The target is an amidohydrolase-related domain-containing protein from Embryophyta.

Target sequence: MTNEIGKAMFAKSGELGVPIGFMCFKGLLLHIADIEELCTQFPSTTVIIDHFGFCKPPLNELENEAWSRLLGLSKFPQVYVKVSASFRVSRKPYPYADISNLLSDLISTFGAKRLMWGSDFPFVVKECGYKKAKDQITYLSSTGLPLSTEDLEWIMGKTAMHLFPGAWAPSSN

Starting nanobody (VHH), numbered sequentially along the chain: EVQLVESGGGLVQAGESLRLSCAASGSSVEILSMGWYRQPPGKQREGVAAISKAGSTYYAESVKGRFAISKANAKNTVYLQMNSLRPEDTAVYYCKVITPRRPYWGQGTQVTVSS

Structure prediction before any mutation:
Amino acid sequence: MTNEIGKAMFAKSGELGVPIGFMCFKGLLLHIADIEELCTQFPSTTVIIDHFGFCKPPLNELENEAWSRLLGLSKFPQVYVKVSASFRVSRKPYPYADISNLLSDLISTFGAKRLMWGSDFPFVVKECGYKKAKDQITYLSSTGLPLSTEDLEWIMGKTAMHLFPGAWAPSSN
Amino acid sequence: EVQLVESGGGLVQAGESLRLSCAASGSSVEILSMGWYRQPPGKQREGVAAISKAGSTYYAESVKGRFAISKANAKNTVYLQMNSLRPEDTAVYYCKVITPRRPYWGQGTQVTVSS
């Protein structure tokens, strides 16, 4: 994918008010510089980073640096992170305790209003199931930094409704 | 480069208070968040409290109402006021500072609460 084609799509999405998702399948180091450039150039385009940015704990030194650069994207108010479907990033069975540090980092930098829980659409999560995935975020908050009731409401639904208001009702703004 | 210096630990009786501090020194660097973790004897390290760049605070349920995190931005220093200490609060307490380049961990300071 060329940066010129990606920039045109990124700018058009901002004009249309449509968020753009990044799925970092090859690791953060391959994409973080491009994400930073696009966020700087196109501040009106909402950016969603999926699946903890596909960082697989434990992180090596270079991956820790890339993770910290991703956390630095919290300075861009248009950047959101999807907390979901962790079977792709965790090498441990449910409840994926090895990702609690990543969630704690996201909470303390982005805040709950820029985090959202989502299933792996359209990639249905048969291994974890929706109920088990919801139980995971509750478990991680109890063993890491706890979420307030309000924070949990944002992560479990309000953030997504804010970003995708037409998904269940006509647009109101 | 960022270096973290923790202080304020020690041995206290149950019900007493301690104040931990962690000063980040080094090159001028953006701090995204600061926080405290602890490792009780024979257990995994666990989160205690964190404070975001914007000042939002987060606490583990076991310390809510007893501990208070705060920061002094001019000094790049985070504090943990620990009140009503209990024997189960006995742990090595670690400062964590998140920057855009990497996370930094302090060396740890021992807190021991006797009954």

All structures and outcomes here are computed predictions, and none is a laboratory measurement.

The first mutant combines Ser52→Asn and Tyr59→Ile in CDR2, and its predicted hold on the target is tighter than the starting design's. Asn52 grazes target Ser108, as the serine did, and also reaches target Thr109. Position 59 stays at the edge of target Pro146. Elsewhere, binder Ser33 gains a hydrogen bond to the backbone of target Ser108, and binder Gly47 forms a backbone hydrogen bond with target Thr143. These bonds may explain the gain, though neither edit can be credited alone. This mutant becomes the parent, the design on which further edits are made.

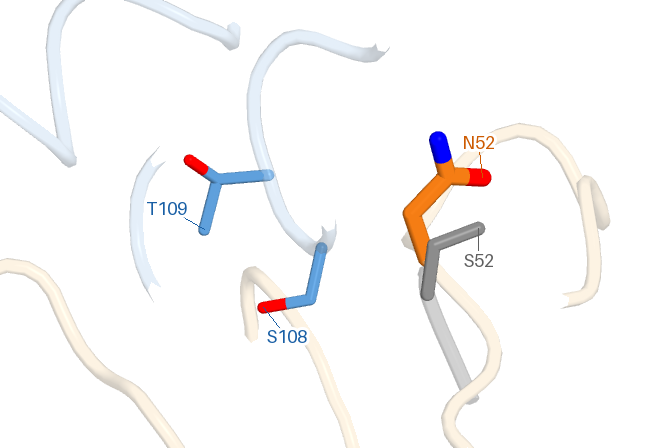
Ser52→Asn beside target Ser108 and Thr109, with the old side chain in gray, the new one in orange and target residues in blue. Only one of the repeated predictions is pictured each time, with dashes for its possible hydrogen bonds; the discussion ignores those that don't recur across predictions.

Following Ser33→Asp, Tyr58→Phe and Lys96→Pro, the binder is expected to bind far less tightly than the parent. No reliable bound arrangement emerges. In the parent, Ser33 (CDR1) hydrogen-bonds to target Ser108, Tyr58 (CDR2) hydrogen-bonds to the backbone of target Ile107, and Lys96 (CDR3) forms a salt bridge with target Asp105. The edits alter all three polar contacts at once, so their effects cannot be separated.

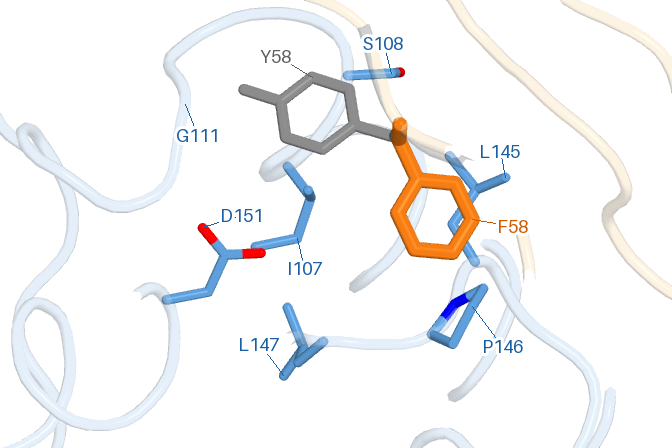
Tyr58→Phe, laid onto the parent's pose, near target Ile107, Ser108 and Leu145.

For Ser33→Val, the computed verdict is a loss. Valine rests against target Ser108 and Thr109 but lacks the hydroxyl that bonded to Ser108. Binder Leu32 and Pro100 also lose contact with target Gly72. In this parent, the added packing apparently does not make up for what is lost.

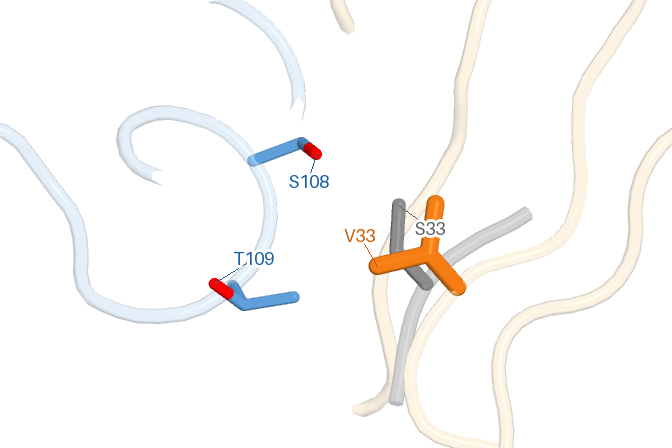
Ser33→Val beside target Ser108 and Thr109.

According to the prediction, the CDR2 mutant Ser56→Thr binds worse than the parent. Neither side chain makes a lasting contact with the target, so local contacts do not explain the result. The backbone bond between binder Gly47 and target Thr143 disappears, which may reflect a small shift in how the binder sits.

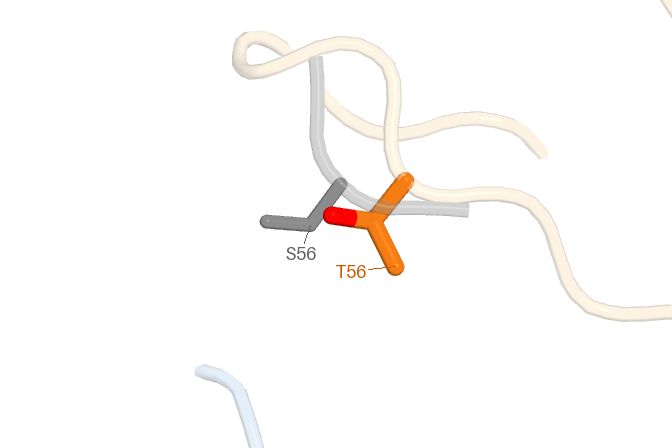
Ser56→Thr, with no target residue near enough to be drawn.

With Tyr58→Arg, the binder is a weaker predicted hit than the parent. Arginine still lies against target Ile107 and forms a salt bridge with target Asp151, while binder Leu32 picks up target Thr109. However, the tyrosine's bond to the Ile107 backbone and its packing on target Ser108 are gone, as is the bond from binder Gly47 to target Thr143. An exposed ion pair seems a poor exchange for a ring that both packs and hydrogen-bonds.

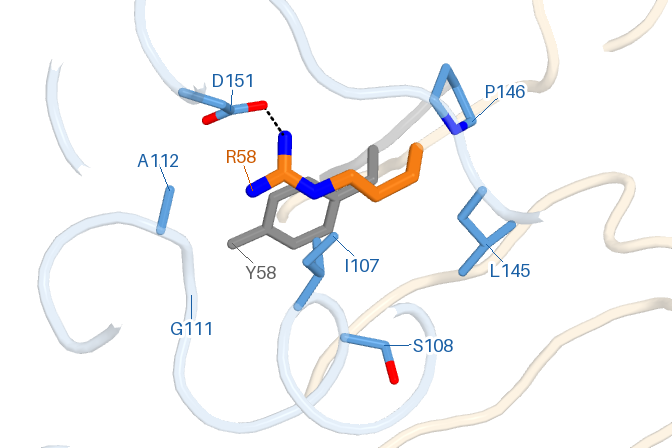
Tyr58→Arg among target Ile107, Ser108 and Asp151.

If Ser33→Ile and Ile98→Leu are introduced, predicted binding is severely impaired. The mutant cannot be placed on the target with confidence. Isoleucine removes the hydrogen bonds of position 33 to target Ser108 and adds bulk there. Leucine moves the branch point of a CDR3 side chain that was fitted against target Leu71, Asp105 and Thr109. Either change could disturb the fit.

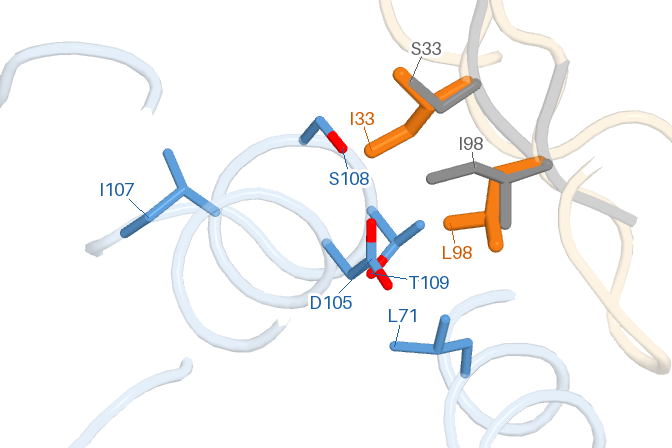
Ile98→Leu and Ser33→Ile, laid onto the parent's pose, near target Leu71, Asp105, Ser108 and Thr109.

The next mutant carries Ser28→Asn, Ala54→Gly and Pro103→Ile, and its modelled hold is tighter. Positions 28 (CDR1) and 54 (CDR2) make no lasting target contact before or after. In CDR3, Pro103 only brushed target Ser68, whereas Ile103 also lightly touches target Trp67, Leu71 and Asp105. Extra nonpolar contact with these helices is a plausible contribution, but changes in loop shape could matter too. All three edits pass into the new parent.

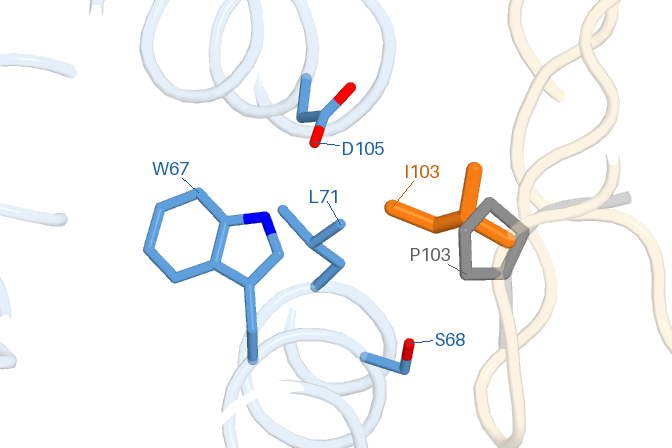
Pro103→Ile near target Trp67, Ser68, Leu71 and Asp105.

Following Asn52→Ile, Ile98→Leu and Arg102→Tyr, the binder is predicted to bind far less tightly. Ile52 presses on target Ser108. In CDR3, where Arg102 only skimmed target Ser68, Tyr102 packs and hydrogen-bonds with target Glu61 and bonds to Ser68 through its backbone. Meanwhile Leu98 loses target Thr109, binder Ser33 loses a bond to target Ser108, and binder Tyr58 loses its bond to target Ile107. New contacts at the rim apparently cannot offset damage at the centre.

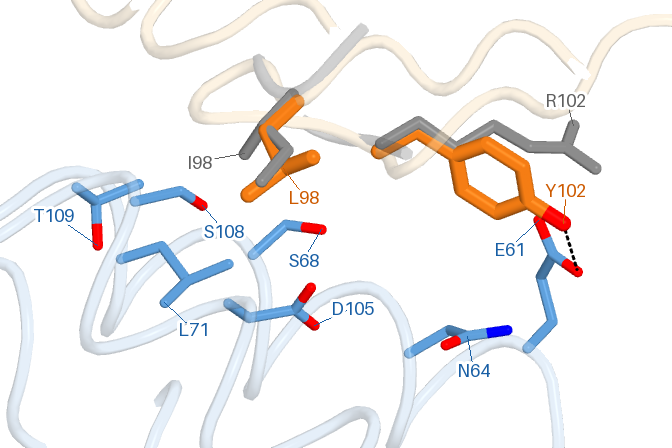
Ile98→Leu and Arg102→Tyr near target Glu61, Ser68, Leu71, Asp105 and Thr109.

For the CDR3 pair Thr99→Ile and Pro100→Ser, the prediction is a loss. Position 99 remains in marginal contact with target Ser68. Ser100 keeps the backbone hydrogen bond with target Arg69 but lacks the proline ring's contact with target Gly72. Binder Arg101 also ends up close to target Arg69. Lost packing, a more flexible loop and repulsion between the arginines could each contribute.

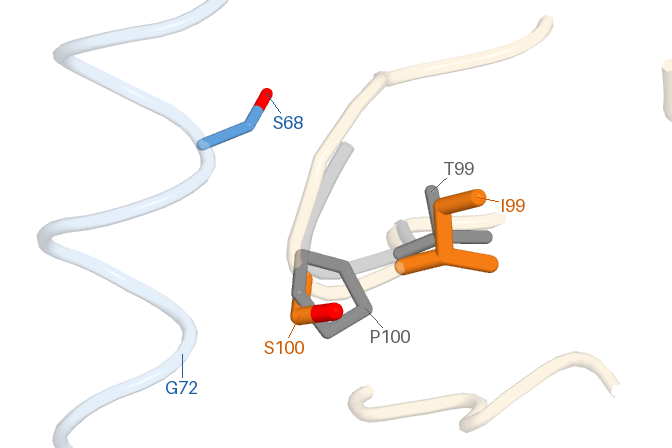
Pro100→Ser and Thr99→Ile near target Ser68 and Gly72.

The model has the mutant with Tyr58→Asp and Thr99→Asp binding worse than the parent. Asp99, like the threonine, hardly meets target Ser68. Asp58 gives up the tyrosine's hydrogen bond and packing at target Ile107 and Ser108, and puts a negative charge near target Asp151. The contacts make position 58 the likelier cause, although it is not isolated here.

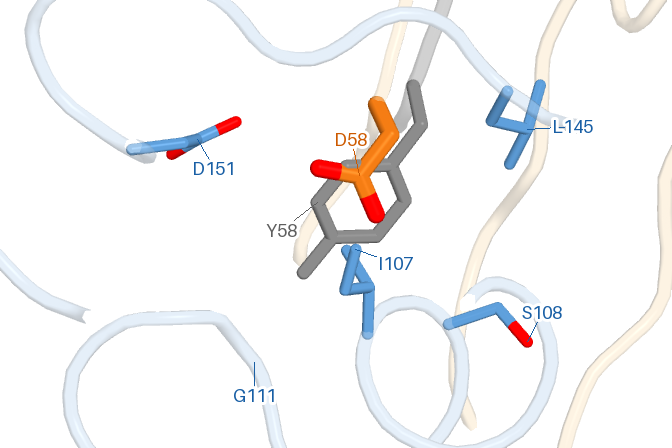
Tyr58→Asp near target Ile107, Ser108 and Asp151.

With Lys96→Thr, the binder is a far weaker predicted hit. No dependable complex is found. Threonine is short and uncharged, and cannot replace the salt bridge to target Asp105. That a single edit has this effect suggests the ion pair is an anchor of the interface.

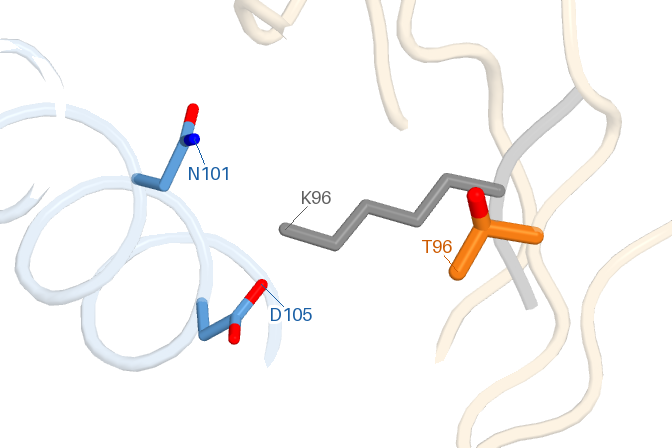
Lys96→Thr near target Asn101 and Asp105.

If Ser33→Leu, Tyr58→Phe and Arg102→Asn are introduced, a large impairment is predicted. Leu33 and Phe58 both touch target Ser108, but the hydrogen bonds made by their predecessors' hydroxyls are gone. The Asn102 backbone bonds to target Ser68, binder Asn52 bonds to the backbone of target Ser108, and binder Tyr37 meets target Asn101. Against this, binder Ala50, Ile98 and Pro100 lose their packing on target Leu145, Thr109 and Gly72, respectively. Such scattered losses suggest a binder that sits less snugly overall.

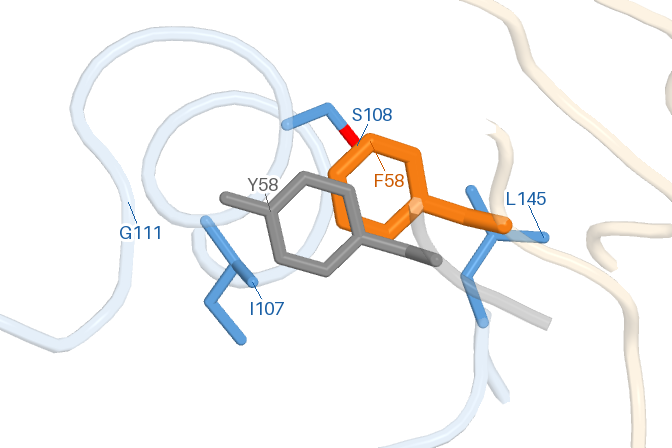
Tyr58→Phe near target Ile107, Ser108 and Leu145.

Ser33→Val is tried again, now on the parent carrying Asn28, Gly54 and Ile103, and the predicted hold is tighter. Valine again trades the serine's hydrogen bonds for packing on target Ser108 and Thr109. This time binder Asn52 takes up a bond to the Ser108 backbone, and binder Tyr58 extends its packing to target Leu145. The exchange seems to pay when a neighbour supplies the missing polar contact, which would explain why the same edit fared differently before. Val33 joins the parent.

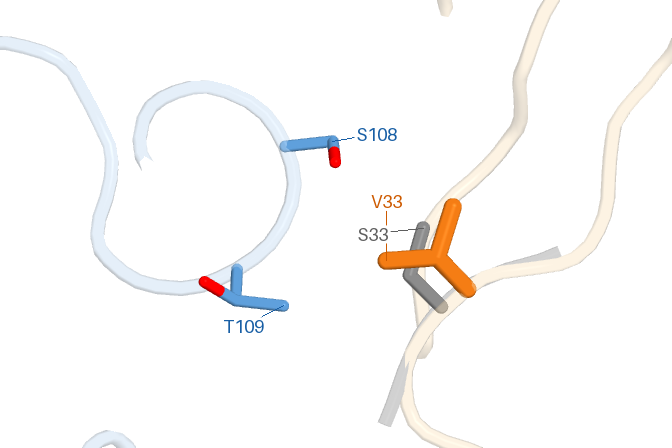
Ser33→Val in the later parent, beside target Ser108 and Thr109.

Following Asn52→Phe, binding is expected to be much weaker. The prediction settles on no trustworthy pose. Phenylalanine cannot make the asparagine's hydrogen bond to the backbone of target Ser108, and its ring probably crowds a site that has accommodated small polar residues.

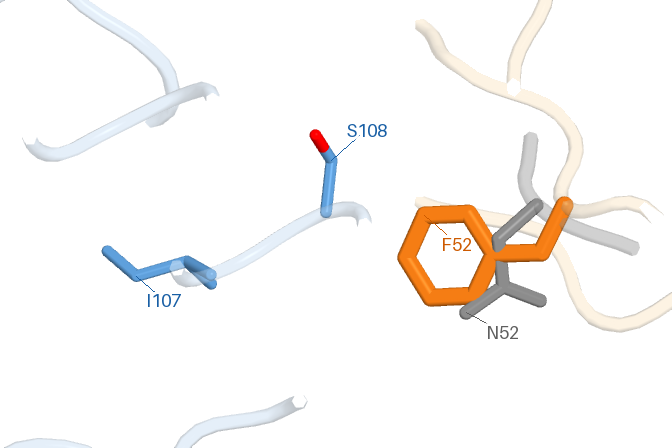
Asn52→Phe near target Ile107 and Ser108.

For Tyr58→Asp with Arg101→Pro, the computed verdict is a large loss. Asp58 only grazes target Ser108 and Leu145, leaving target Ile107 without the tyrosine's bond or packing. Pro101 lies against target Glu65 and Arg69 but forfeits the arginine's salt bridge with Glu65. Binder Pro100 gains packing on target Ser68 while losing its backbone bond with Arg69, and binder Gly47 loses its bond with target Thr143. Both the CDR2 and CDR3 sides of the interface thus appear to loosen.

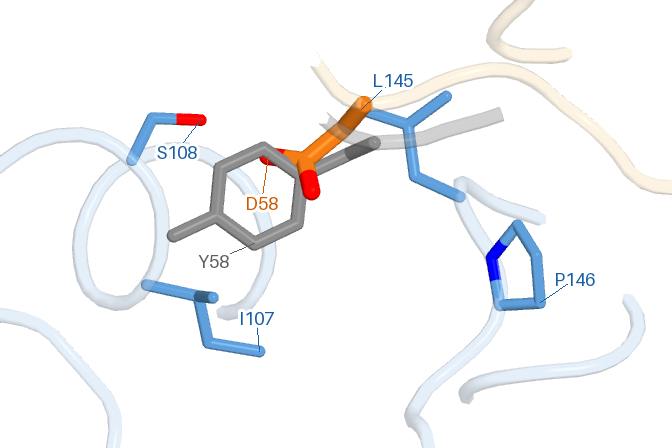
Tyr58→Asp near target Ile107, Ser108 and Leu145.

According to the prediction, the mutant with Leu32→Pro, Asn52→Leu and Tyr58→Ser binds far worse than the parent. Its position on the target is unresolved. In the parent, Leu32 (CDR1) packs against target Leu71 and Thr109, while Asn52 and Tyr58 bond to the backbones of target Ser108 and Ile107. Proline may distort CDR1, leucine has no polar group, and serine is probably too short to stand in for tyrosine. Their separate shares are unknown.

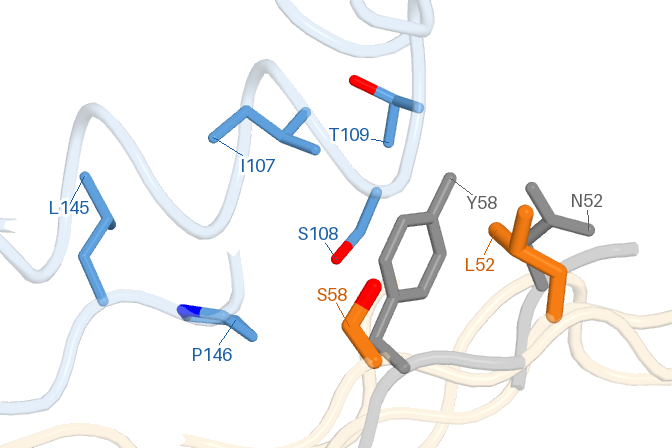
Tyr58→Ser and Asn52→Leu, laid onto the parent's pose, near target Ile107, Ser108, Thr109 and Leu145.

The best design overall carries Ser28→Asn, Ser33→Val, Ser52→Asn, Ala54→Gly, Tyr59→Ile and Pro103→Ile. It has a confidently modelled interface and is predicted to bind far better than the starting nanobody.

Final sequence: EVQLVESGGGLVQAGESLRLSCAASGSNVEILVMGWYRQPPGKQREGVAAINKGGSTYIAESVKGRFAISKANAKNTVYLQMNSLRPEDTAVYYCKVITPRRIYWGQGTQVTVSS

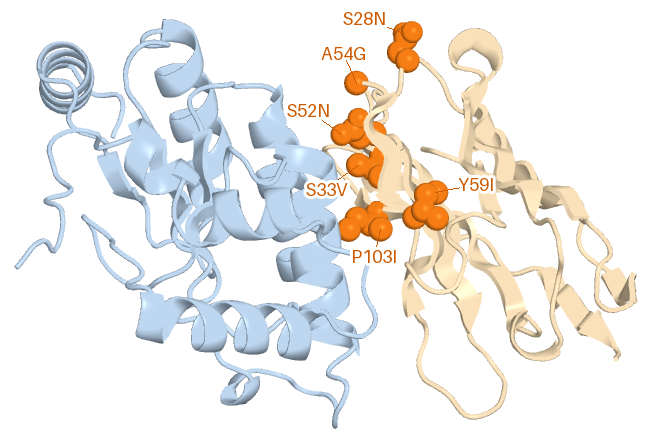
The whole final complex, with the target in pale blue, the binder in pale orange and the side chains that differ from the start as orange spheres.

The predictions favor a binder anchored on the target helix running from Asp105 to Thr109. They favor lysine at binder position 96 to pair with target Asp105, tyrosine at 58 to pack and bond at target Ile107, and a small polar residue such as asparagine at 52 to meet the backbone of target Ser108. Valine suits position 33 in the design where Asn52 makes that bond. Binder Leu32 and Ile98 provide nonpolar cover for target Leu71 and Thr109.

Around this core, the favored design has CDR3 against the neighbouring target helix, with Pro100 and Ile103 bonding through their backbones to target Arg69 and Ser68, and Arg101 pairing with target Glu65. The binder's framework also contributes, with Gln44 bonding to the backbones of target Pro93, Tyr94 and Ala97, and Gly47 to target Thr143.

The predictions disfavor losing the charge at binder position 96, placing a bulky nonpolar residue at 52, and replacing Tyr58, even in exchange for a salt bridge. Leucine at 98 and aspartate, isoleucine or leucine at 33 also appear best avoided, though they occur only alongside other edits.